The target is a bacterial extradiol ring-cleavage dioxygenase class III enzyme subunit B domain-containing protein.

Target sequence: MLIKEKLPTIFIPHGGGPWHVMPDAFGDTYAYNLLRKYLLKLGEIYKQKMKSILVISAHWEEKMPTIYFGENHQLLYDYYGFPDFTYNLNWLASGSDKLSENIEKLLIENGFNPKREWNRGFDHGTFVPLMLAFPDAEIPVVQLSLLNSLDAAAHIKLGQALESLRSEGVLIIGSGMSFHNMSAFMSGNIIDAEKSNIFDETLTKIVSDLNIESRNDKLIHWKNIPGALDCHPRSEHLTPLFVIAGAAGNDIGRTDFSGKIMGFNVSAFAFG

Starting minibinder: LRGLTLTGHIEDFQGTRVRIDADFSDAIIDEDKNTAIAVAEVTNLETGRTREALARMDYNPDDLSDFDLMIAYH

All structures and binding effects described here are computed predictions, and none has been measured.

## Mutant 1: A38F and Y73L

The edits A38F and Y73L rank level with the parent, the best design so far, which stays unchanged. Binder strand position 38 only grazes target Met186, whether it is alanine or phenylalanine. Near the binder's C-terminus, Leu73 gives up the tyrosine's contact with target Tyr80 but keeps its backbone hydrogen bonds to Gly17 and His124, which may explain the tolerance.

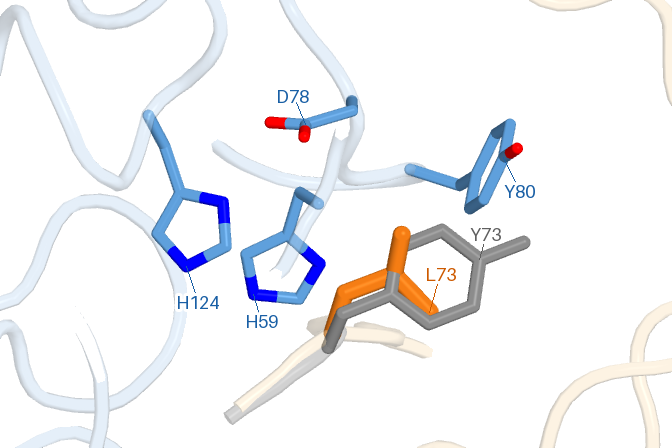
Y73L with target His59, Asp78, Tyr80 and His124, showing the old side chain in gray, the new one in orange and target residues in blue. Each close-up shows one of several predicted models, with close polar atoms joined by dashes; the text counts only contacts that most of the models share.

## Mutant 2: H74F

H74F is predicted to bind more tightly. The binder's terminal histidine lies against target Gly16, Met182 and Phe185, while its backbone hydrogen-bonds to His59, His180 and His237. Phenylalanine keeps all of this and also reaches target Gly15, Phe26, Ile261 and Met262. A nonpolar ring probably suits these largely hydrophobic surroundings better than a polar imidazole. This mutant becomes the parent.

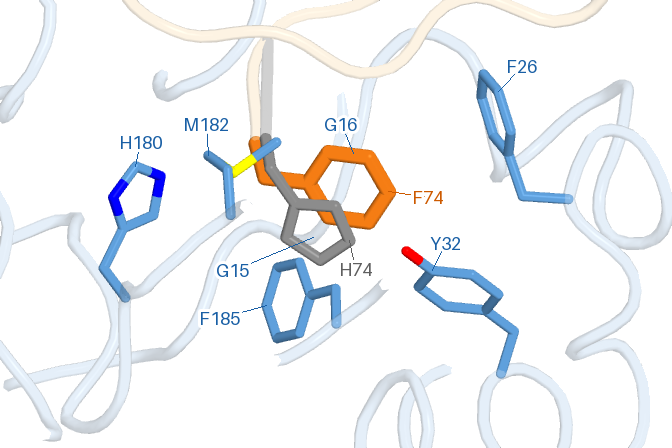
H74F among target Gly15, Gly16, Phe26, Tyr32, His180, Met182 and Phe185.

## Mutant 3: A38M

With A38M, predicted binding is essentially unchanged. Methionine, like alanine, merely brushes target Met186, so the longer side chain seems to find little to bury itself against. The edit is not kept.

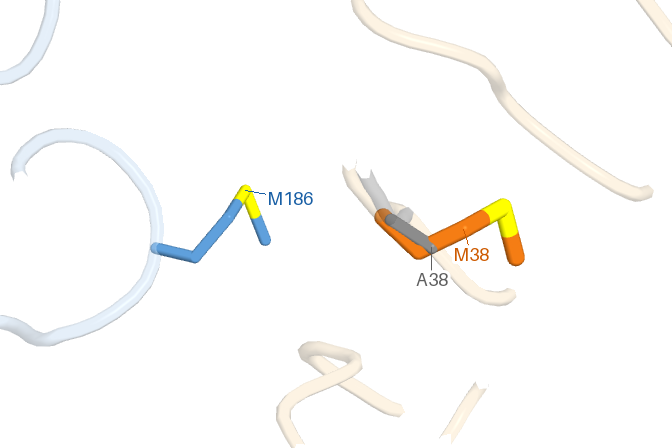
A38M beside target Met186.

## Mutant 4: Y73F

Y73F is predicted to be tolerated, without improving on the parent. Removing the hydroxyl costs a hydrogen bond to target Tyr80, but the ring still rests against Asp78 and Tyr80, and the backbone bonds survive. The hydroxyl appears dispensable, although the parent retains it.

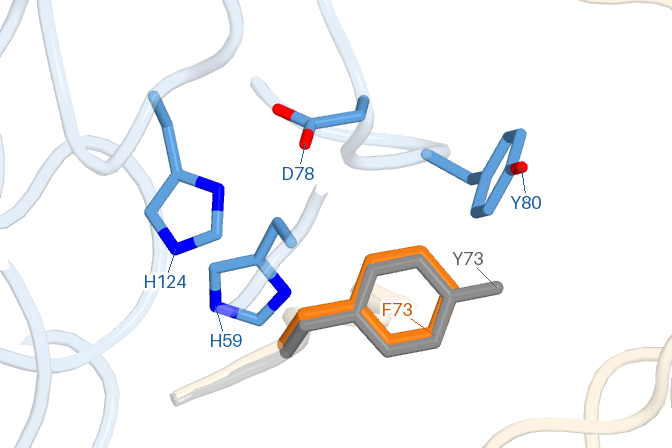
Y73F with target His59, Asp78, Tyr80 and His124.

## Mutant 5: I20L and L69Y

Together, I20L and L69Y leave the ranking about where it was. Both lie in binder strands. Leu20 meets target Tyr80, where the parent's isoleucine has no lasting contact. Tyr69 settles against target Gly81, which the leucine only skimmed, while binder Met70 loses its own contact with that glycine. These small shifts bring no net gain, and the parent stands.

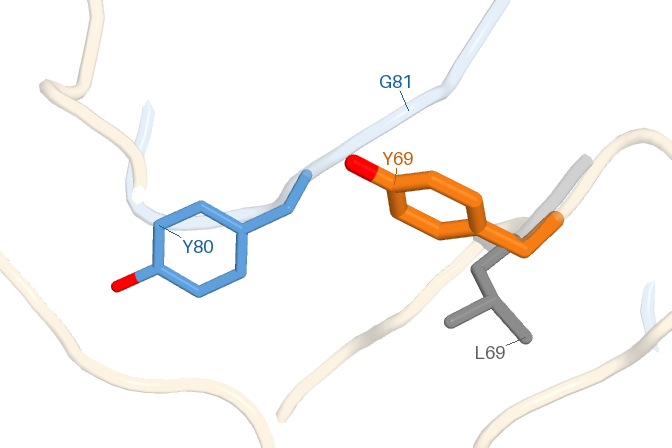
L69Y near target Tyr80 and Gly81.

## Mutant 6: V18H and L69Y

Pairing V18H with L69Y is predicted to weaken binding. Binder Val18 sits against target Tyr80 from the second strand, whereas histidine hardly reaches it. Tyr69 makes only glancing contact with target Tyr80 and Gly81. Since L69Y was tolerated in mutant 5, the lost valine packing is the likelier cause, though neither edit is tested alone. Both are dropped.

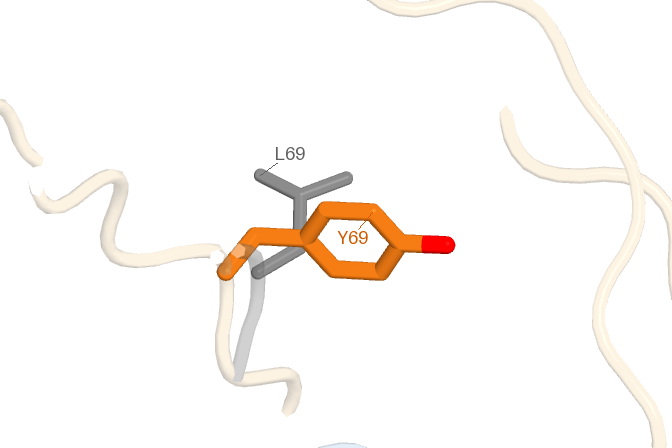
L69Y, with no target residue close enough to be drawn.

## Mutant 7: D12W and L54Y

The mutant carrying D12W and L54Y ranks alongside the parent. In the binder's first strand, Asp12 touches target Tyr80, while tryptophan spreads across Asp78, Tyr79 and Tyr80 and hydrogen-bonds to the Tyr79 backbone. In the fifth strand, Tyr54 keeps the leucine's contacts with target Phe26 and Met186 and bonds to the Ala25 backbone, but loses Met182 and Phe185. Gains and losses may cancel, and neither edit is carried forward.

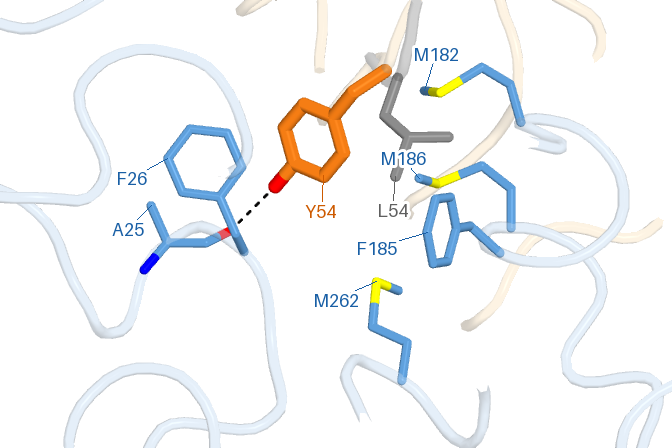
L54Y with target Ala25, Phe26, Met182, Phe185, Met186 and Met262.

## Mutant 8: D12N and F13P

D12N with F13P ranks better. Binder Asn12 stays against target Tyr80 and adds a hydrogen bond to the Tyr77 backbone. In the adjoining loop, Pro13 meets target Tyr87, where phenylalanine had met Tyr77. Binder Gln14 now lies against Tyr77 and bonds to its backbone, and binder Thr16 reaches Tyr80.

Unlike aspartate, asparagine can donate a side-chain hydrogen bond, and proline restricts the backbone, so the pair may settle this loop into a better fit. Their separate contributions are unknown. Both edits join H74F in the new parent.

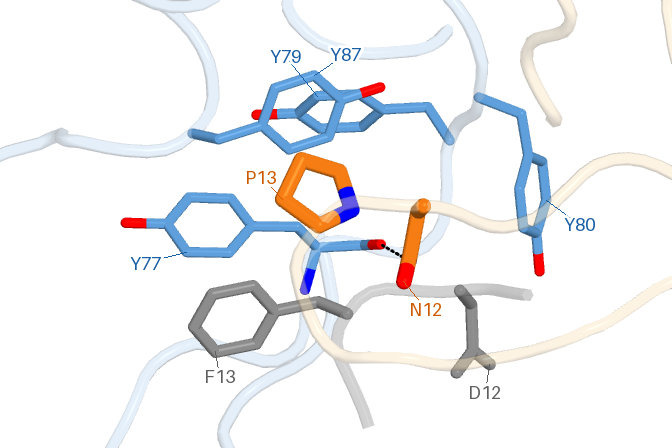
D12N and F13P with target Tyr77, Tyr79, Tyr80 and Tyr87, with the old binder laid onto the new pose.

## Mutant 9: A53G

A53G makes no appreciable difference to predicted binding. This binder strand position has only marginal contact with target Met182 before and after, so its methyl group appears to contribute little. The parent keeps alanine.

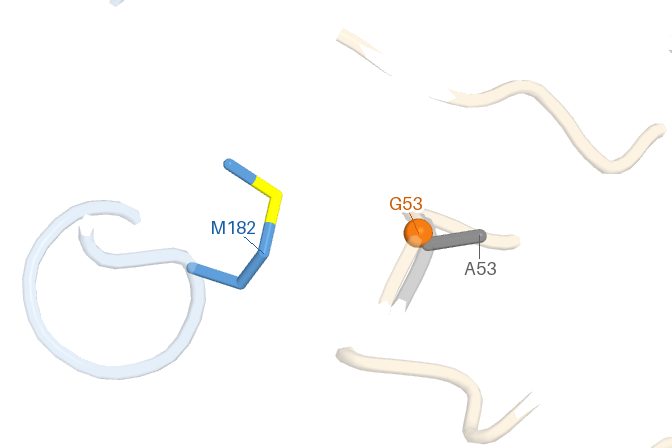
A53G beside target Met182.

## Mutant 10: N12K and V18R

N12K and V18R are predicted to be damaging as a pair. Binder Asn12 and Val18 both lean on target Tyr80, and neither replacement holds a stable contact with the target. The hydrogen bond from position 12 to target Tyr77 disappears, as do those from binder Gln14 to the Leu75 and Tyr77 backbones. Long, positively charged side chains may fit this aromatic patch poorly, though the blame cannot be divided. Both edits are discarded.

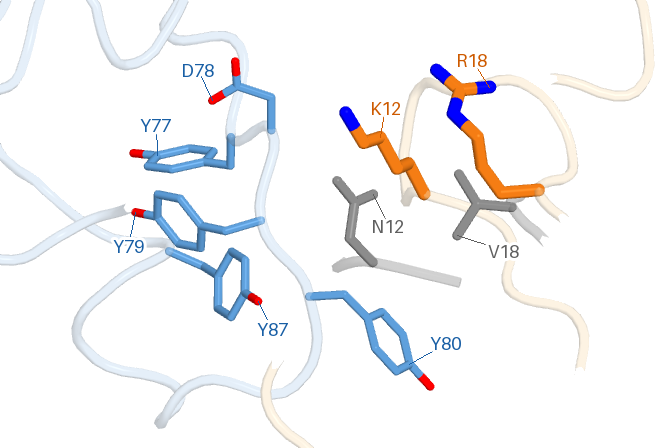
N12K and V18R near target Tyr77, Asp78, Tyr79, Tyr80 and Tyr87.

## Mutant 11: I37E and F74S

Predicted binding is weaker with I37E and F74S. Binder Ser74 still makes hydrogen bonds to the target's histidine cluster and touches Met182, but loses the ring's contacts with Gly16, Phe26, Phe185, Ile261 and Met262. Binder Glu37 retains the isoleucine's strand contacts with target Phe26 and Met186, placing a charge against nonpolar groups. Either edit could hurt, and losing the ring is a plausible cause given mutant 2. The parent is retained.

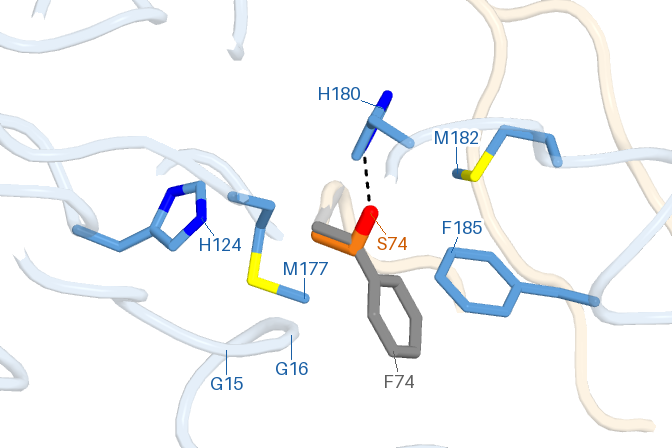
F74S among target Gly15, Gly16, His124, Met177, His180, Met182 and Phe185.

## Mutant 12: I71W

I71W ranks worse. Binder Ile71, in the last strand, touches target Tyr80 and shares a backbone hydrogen bond with it. Tryptophan preserves both and extends to Asp78 and Tyr79, but binder Thr16 and Val18 lose their hold on Tyr80. The bulky ring may disturb the cluster around that tyrosine, costing more than its own contacts add. Isoleucine stays.

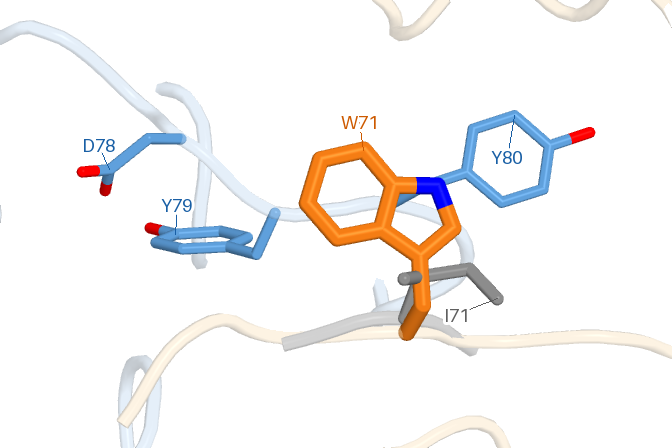
I71W against target Asp78, Tyr79 and Tyr80.

## Mutant 13: L54Y and I71R

The combination of L54Y and I71R is predicted to bind far more weakly and is rejected. In the parent, binder Leu54 lies against target Phe26, Met182 and Met186, and Ile71 against Tyr80. The mutant cannot be placed reliably on the target, so no new contacts can explain the result. L54Y was tolerated in mutant 7, which casts suspicion on the arginine, but the parent and accompanying edit were different there.

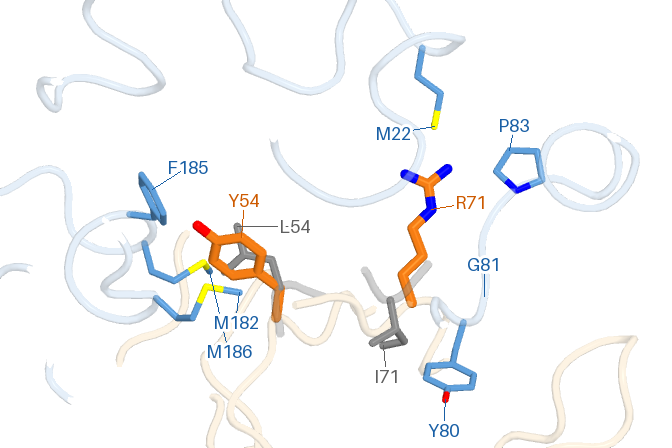
L54Y and I71R with target Met22, Tyr80, Gly81, Pro83, Met182, Phe185 and Met186.

## Mutant 14: Q14W

For Q14W, predicted binding is weaker. Binder Gln14 hydrogen-bonds to the backbones of target Leu75 and Tyr77. Tryptophan still touches Tyr77 but makes neither bond, and binder Thr16 loses contact with Tyr80. The exposed backbone of this target loop seems better served by a flexible amide than by a large ring, so glutamine remains.

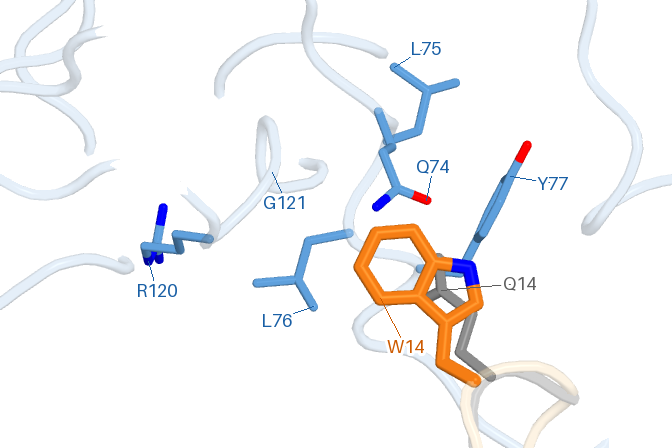
Q14W with target Gln74, Leu75, Leu76, Tyr77, Arg120 and Gly121.

## The final design

Mutant 8 is the best design overall. It carries D12N, F13P and H74F, ranks far better than the start and has a confidently predicted interface.

Final sequence: LRGLTLTGHIENPQGTRVRIDADFSDAIIDEDKNTAIAVAEVTNLETGRTREALARMDYNPDDLSDFDLMIAYF

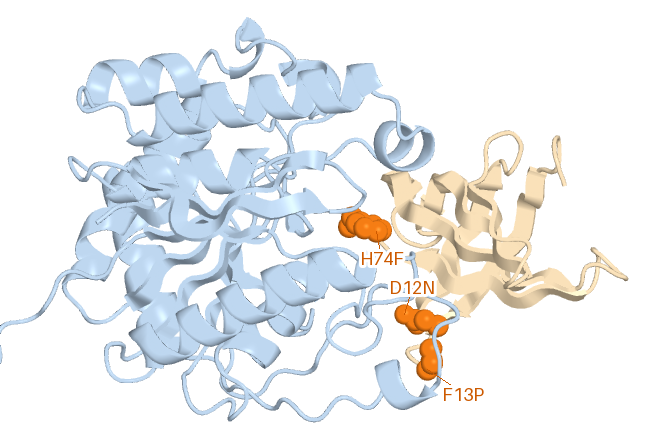
The final complex, with the target in pale blue, the binder in pale orange and the side chains that differ from the start as orange spheres.

The predictions favor a binder whose C-terminal stretch hydrogen-bonds through its backbone, from position 71 to target Tyr80, from 73 to Gly17 and His124, and from 74 to His59, His180 and His237. Position 74 does best with a nonpolar aromatic ring against target Phe26, Met182, Phe185, Ile261 and Met262. Binder Ile37, Val39 and Leu54 cover the adjacent hydrophobic surface, which includes target Met186.

Around target Tyr80, the predictions favor compact aliphatic side chains, as in binder Val18 and Ile71. Along the target loop from Leu75 to Tyr77, they favor the amides of binder Asn12 and Gln14, with Pro13 between them. The substitutions tried at binder positions 38, 53 and 73 offer no predicted gain.

The predictions argue against tryptophan at binder positions 14 and 71. With less certainty, because these edits came in pairs, they also disfavor histidine at 18, positive charges at 12, 18 or 71, glutamate at 37 and serine at 74.